# Reading a nanobody's interface with an archease protein

The target was an archease domain-containing protein from Candidatus Omnitrophota.

Target sequence: MKRYEFIEHTADVAVKAYGGSLKELFASAALAMCCVQVSKKGNRPAPALKEAIIKKEEEELEDLLKSWLDELLFYFSSQRLILHRIKALVIKEHALEASVLLEAFDEDFFESKNEIRAVTYNELKVERIRNRWQARIIFDI

Starting nanobody, numbered sequentially along its chain: QVQLQESGGGLVQAGGSLRLSCAVSGIPLSELDLYWYRQAPGKQRELVAIIDPDENTGYADSAKGRFTISRDNTKNTVYLQMDNLKPEDTAVYYCNAFNEDNQYWGQGTQVTVSS

Backbone model:
Amino acid sequence: MKRYEFIEHTADVAVKAYGGSLKELFASAALAMCCVQVSKKGNRPAPALKEAIIKKEEEELEDLLKSWLDELLFYFSSQRLILHRIKALVIKEHALEASVLLEAFDEDFFESKNEIRAVTYNELKVERIRNRWQARIIFDI
Amino acid sequence: QVQLQESGGGLVQAGGSLRLSCAVSGIPLSELDLYWYRQAPGKQRELVAIIDPDENTGYADSAKGRFTISRDNTKNTVYLQMDNLKPEDTAVYYCNAFNEDNQYWGQGTQVTVSS
């Protein structure tokens, strides 16, 4: 007879991201997602980089944020490319245009942490509180 | 007023070397992410190399191992040393810089590598 059972504590990972502007908030959210996906084992000197242009437009800021993160997740899931740097990020009138630099996942320099299956709509919220933007994001792992 | 001016391009035989310079005026290099891009006829402009204020560097696959980006803060100049040049390196090379939301481009310098 079992005296107790371990139940998976969470099937998901929840993050709060912050920024002084929408640009900073979206950048913080992208970095947070990257930290959920991988950790660095060491510095890769002078990595090979690929530039990607990302353009999104949505009716709501929450949808725009999800669309932004979905694109970055797609690069990782389809091509094993990790966000290295956001070169440019412009957000106007619920439209986003970005230039990002991507780096190939390499087991010598990165350790996989979580496989993100989706950026969810569950409790997805973008709001401004006082002088700071914040977002709640739940990743399905 | 911030200006970027490239120099050092020219005609070179395959296997040769060139050093491109990007002279920056109006702002210290310490405030800029610096990039080299190139554009060959009929192709899209592509990233070649990056150097940030902390001197971290990165390269496109086509450039890695042959090209070296560096900077000289006393001359406020970024360099691209290009070694073992190939005909496919023929392009106009552009210096590009970012300062927060501001982007700056140079006029470009032609590099032609003959076989």

The structures and binding effects here were computed, not measured, and may be mistaken.

## The three CDRs, from target K87 to the loop at A46

We began with F98V, in the binder's CDR3, and predicted affinity was higher. F98 had rested against target strand residues K87 and A88, whereas the smaller valine only grazed K87. Less contact did not explain the gain, but this mutant became the best design so far.

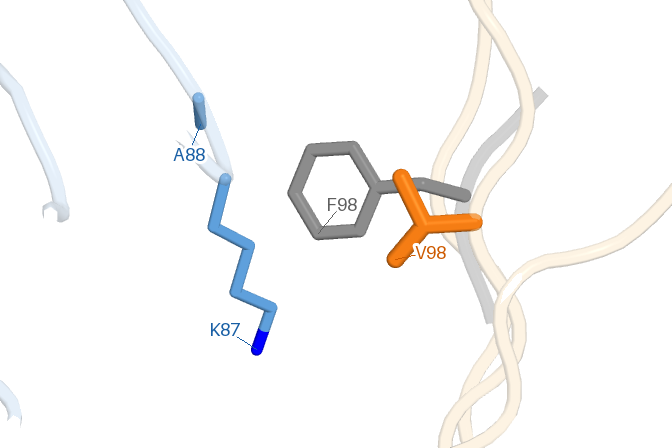
Binder F98V beside target K87 and A88, with the old side chain gray, the new one orange and target residues blue. These views use one predicted model apiece and draw its polar contacts as dashes; the text follows the consensus of the predictions, so the two can differ.

Next came G58R in CDR2, which made the modelled interaction much weaker. The glycine had lightly brushed target loop residues A46, P47 and L49, and with arginine the binder could no longer be placed reliably. There may have been too little room for a side chain, or the backbone may have needed glycine's flexibility.

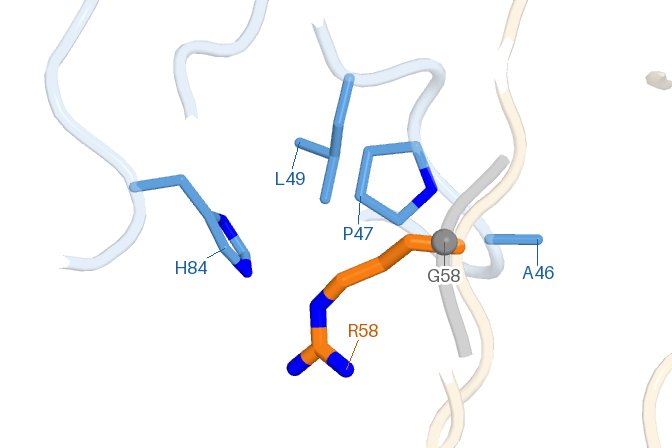
Binder G58R with target A46, P47, L49 and H84.

With Q103D, back in CDR3, the modelled interaction got stronger. The glutamine had skimmed target K87 and A88, while the aspartate made no lasting contact. A negative charge may have suited the neighbourhood of K87, although no salt bridge appeared. Q103D was carried forward alongside F98V.

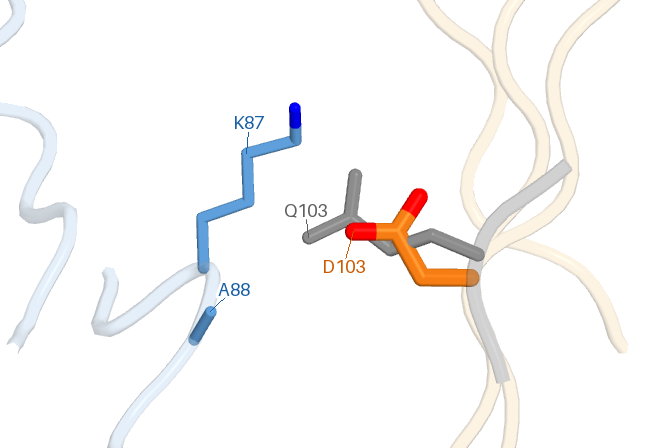
Binder Q103D with target K87 and A88.

Y35E, in CDR1, gave far lower predicted affinity. The tyrosine had lain against target K87, and the mutant had no dependable binding position. You might expect glutamate to suit a lysine, but much of a lysine side chain is hydrocarbon. The aromatic ring probably gave that stretch a surface to rest on, which a charge could not replace.

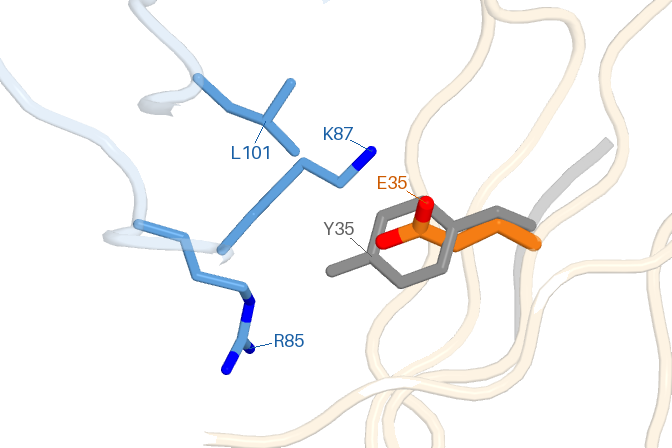
Binder Y35E with target R85, K87 and L101.

## Target R85 and the neighbouring loop

The CDR2 mutant D52I/Y59E greatly weakened the modelled interaction. Binder D52 had formed a salt bridge with target R85. Binder Y59 had leaned on target A46 while its backbone hydrogen-bonded to the backbone of P47 and L49. No convincing complex emerged, and this mutant alone could not separate the cost of the lost salt bridge from that of the lost ring.

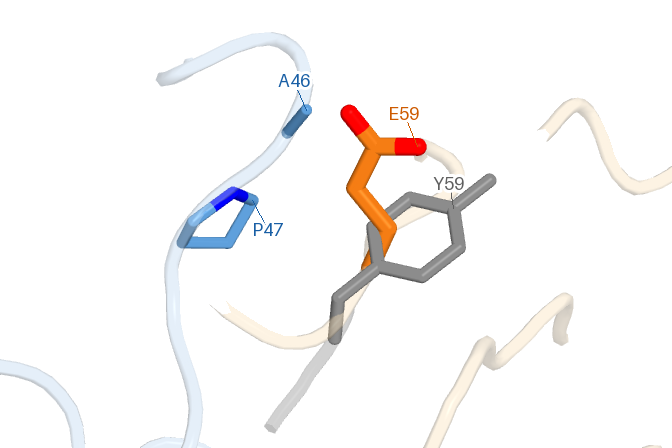
The Y59E substitution of binder mutant D52I/Y59E, with target A46 and P47.

T57L, also in CDR2, left predicted affinity about the same. Threonine had just reached target A46 and P47, and leucine settled more fully against A46. Elsewhere, binder E100 came close to target E24, another negative charge, so the two effects may have cancelled. The best design so far kept T57.

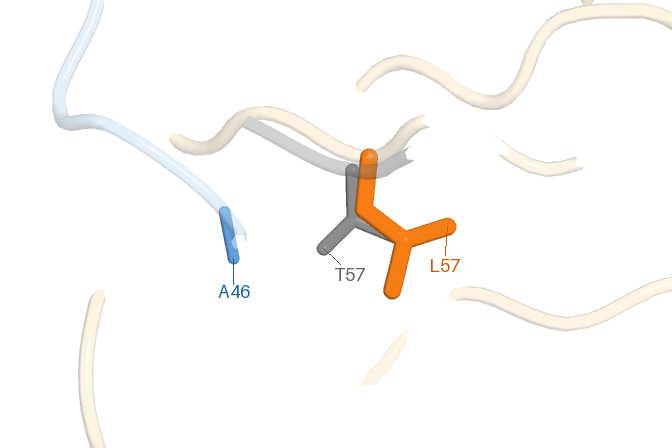
Binder T57L beside target A46.

For D33G/D52F, predicted affinity was much lower. These binder aspartates, one in CDR1 and one in CDR2, had each formed a salt bridge with target R85. Without them the binder's placement was uncertain, plausibly because neither glycine nor phenylalanine could balance the arginine's charge.

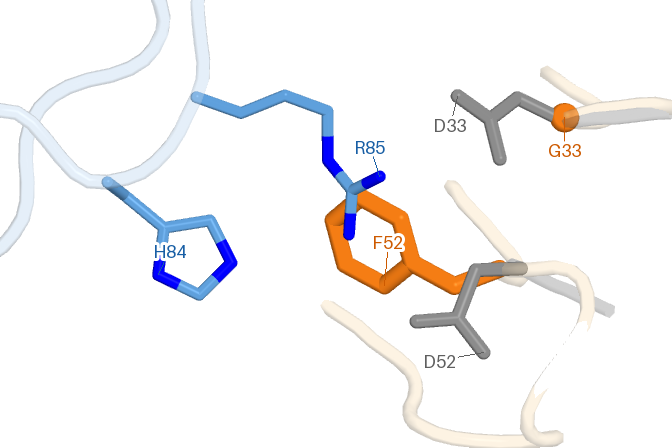
Binder D33G/D52F laid onto the earlier design's pose, with target H84 and R85.

What about D33G alone? The modelled interaction again got much weaker. The salt bridge to target R85 disappeared, and the glycine had no consistent contact with the target. Binder D52 was still present, so one aspartate apparently was not enough, though glycine may also have loosened CDR1.

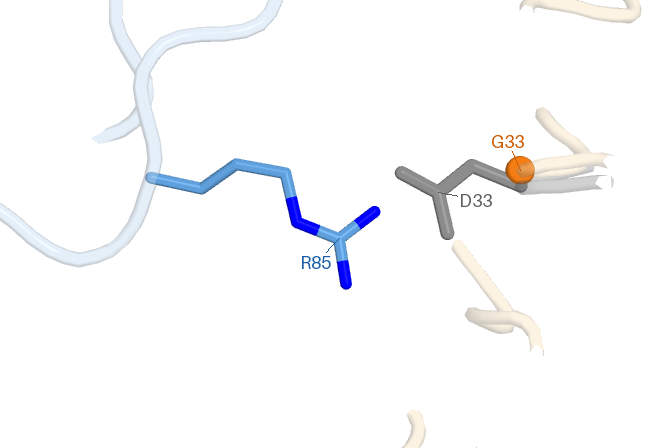
Binder D33G with target R85.

## The target strand around K87, and the helix at K23

Y35G/I50L lowered predicted affinity sharply. Binder Y35 had supported target K87, binder I50 had pressed against target R85, and the mutant found no well-defined position. Removing the ring seemed a bigger disturbance than exchanging isoleucine for its isomer, but neither substitution was tried alone.

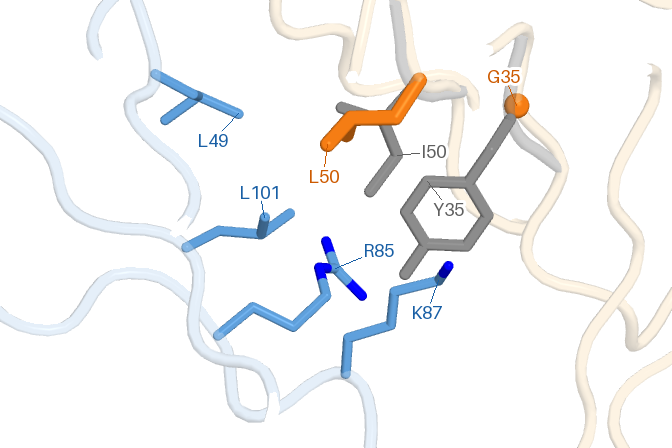
Binder Y35G/I50L superimposed on the earlier design's pose, with target L49, R85, K87 and L101.

Then came V98F/N99R in CDR3, and predicted affinity was higher. The restored phenylalanine lay against target K87 and A88 again, while position 99 made no persistent contact as either asparagine or arginine. Elsewhere, binder I50 gained contact with target L101, and binder D101 formed a salt bridge with target K23. A backbone hydrogen bond between binder E100 and K23 was lost.

Recall that replacing this same phenylalanine had helped earlier. Its value may have depended on its neighbours, now R99 and D103, or the arginine may have helped indirectly by shaping the loop. Neither substitution could take the credit alone. Both joined Q103D in the best design so far.

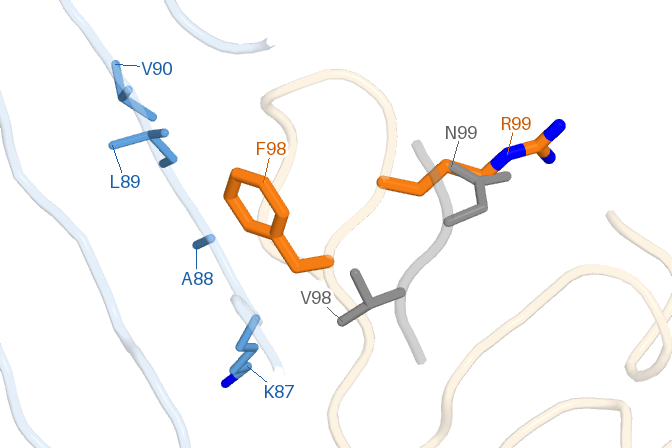
Binder V98F/N99R with target K87, A88, L89 and V90.

With Y35R/D101R, the modelled interaction became far weaker. Binder Y35 had sat against target K87, and binder D101 had paired with target K23. The mutant put a positive charge at both of these lysine-facing positions, and its complex could not be modelled with confidence. Repulsion was a reasonable explanation, together with the loss of the ring and the salt bridge, but each position's share remained unknown.

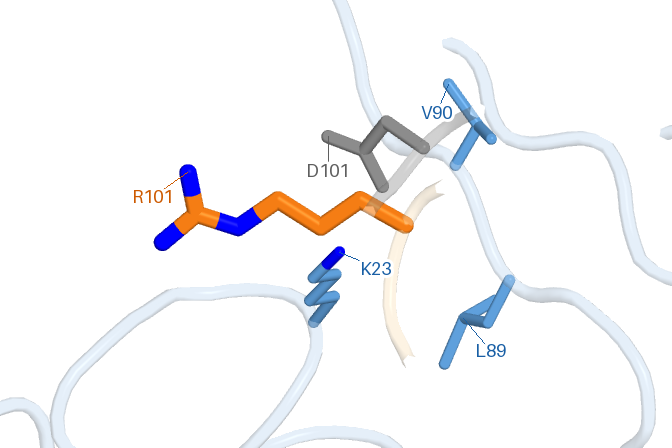
The D101R substitution of binder mutant Y35R/D101R, laid onto the earlier design's pose, with target K23, L89 and V90.

## CDR2 along the target loop and R85

Y59E, this time by itself, lowered predicted affinity. Glutamate kept the backbone hydrogen bonds to target P47 and L49, which did not require the tyrosine ring. However, the contact with target A46 was gone, and binder K64 no longer rested on target A48. The ring therefore seemed to add useful packing on top of the backbone pairing. This loss was milder than that of D52I/Y59E, suggesting that D52 had mattered too, although the two mutants had different CDR3 sequences.

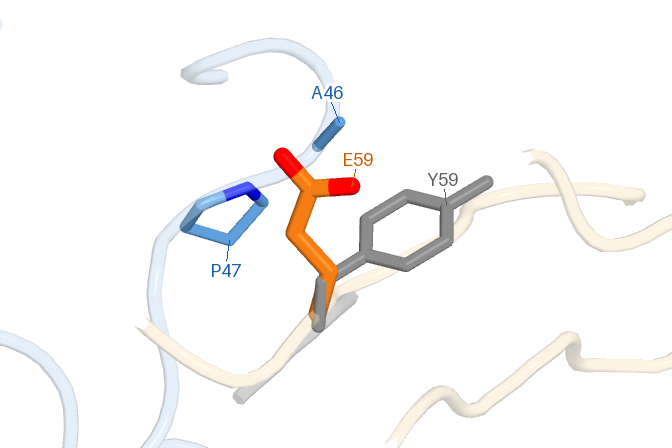
Binder Y59E with target A46 and P47.

Predicted affinity was far lower for I50Y/D52L. Binder I50 had fitted against target R85 and L101, with binder D52 supplying a salt bridge to R85. The mutant had no reliable bound arrangement. Tyrosine may have crowded the site, and leucine, though close to aspartate in shape, offered no charge. Either change could have been responsible.

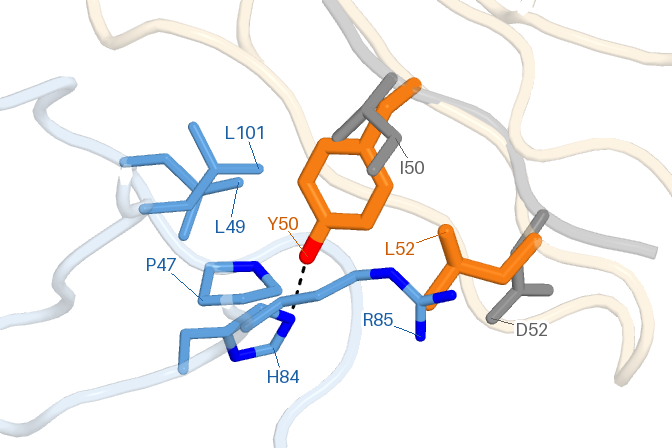
Binder I50Y/D52L with target P47, L49, H84, R85 and L101.

G58T left the modelled interaction much weaker. Glycine's light contacts with target A46, P47 and L49 again gave way to an uncertain placement. A small, neutral side chain had now fared poorly, just as the long, charged arginine had. That pointed to tight space or backbone geometry more than to charge.

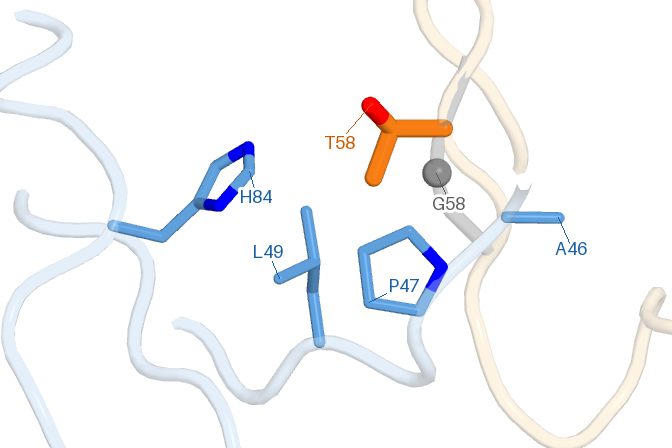
Binder G58T with target A46, P47, L49 and H84.

L34D/T57P, spanning CDR1 and CDR2, gave much lower predicted affinity. Binder position 34 had no regular contact with the target before or after. Proline at 57 nestled against target A46, where threonine had only brushed A46 and P47. These contacts did not account for the loss. The side chain at 34 usually points into a nanobody's core, so a charge there may have disturbed the fold, and proline may have strained the CDR2 backbone.

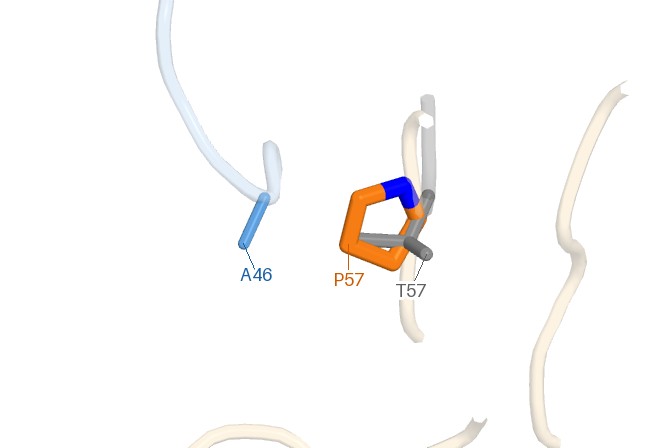
The T57P substitution of binder mutant L34D/T57P, beside target A46.

## The interface as a whole

The best design overall was the one reached with V98F/N99R: QVQLQESGGGLVQAGGSLRLSCAVSGIPLSELDLYWYRQAPGKQRELVAIIDPDENTGYADSAKGRFTISRDNTKNTVYLQMDNLKPEDTAVYYCNAFREDNDYWGQGTQVTVSS

Because position 98 had returned to phenylalanine, it differed from the start only by N99R/Q103D. Its predicted affinity was far higher than the starting design's, and its interface was modelled with confidence. Notice that neither new side chain held a steady contact with the target, so any benefit from them was probably indirect.

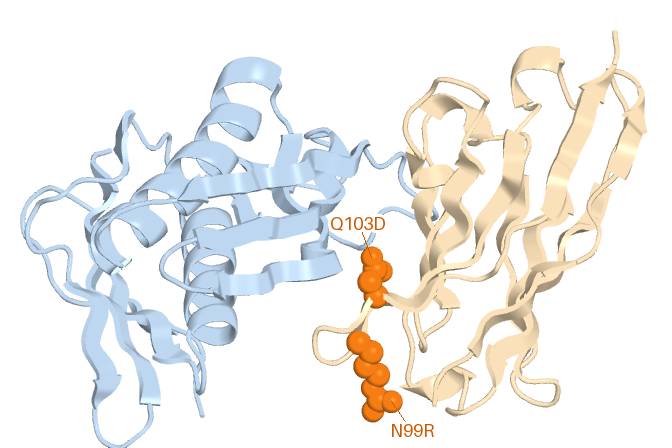
The final complex, with the target pale blue, the binder pale orange and the side chains changed by N99R/Q103D as orange spheres.

So what did this target want from a binder? The predictions favored acidic side chains facing target R85, at binder D33 and D52, with hydrophobic I50 against R85 and L101. The evidence was clearest for D33, which was changed on its own. Around target K87, they favored an aromatic ring at binder position 35. The best design also had F98 against K87 and A88, though valine had done better there in the starting background. In CDR3, it paired acidic D101 with target K23 and carried R99 and D103.

Along the target loop from A46 to L49, the predictions favored glycine at binder position 58 and tyrosine at 59, while 57 tolerated leucine. Binder K64 also held this loop, binder Y37 hydrogen-bonded to target E51 and K87, and binder N96 did so to K87, but none of these three was varied.

The predictions disfavored removing the acids that faced target R85, replacing the ring at binder position 35 or 59 with a charged side chain, and adding a side chain at 58. On the less certain evidence of double mutants, they also argued against a positive charge at 101, extra bulk at 50, a charge at 34 and proline at 57.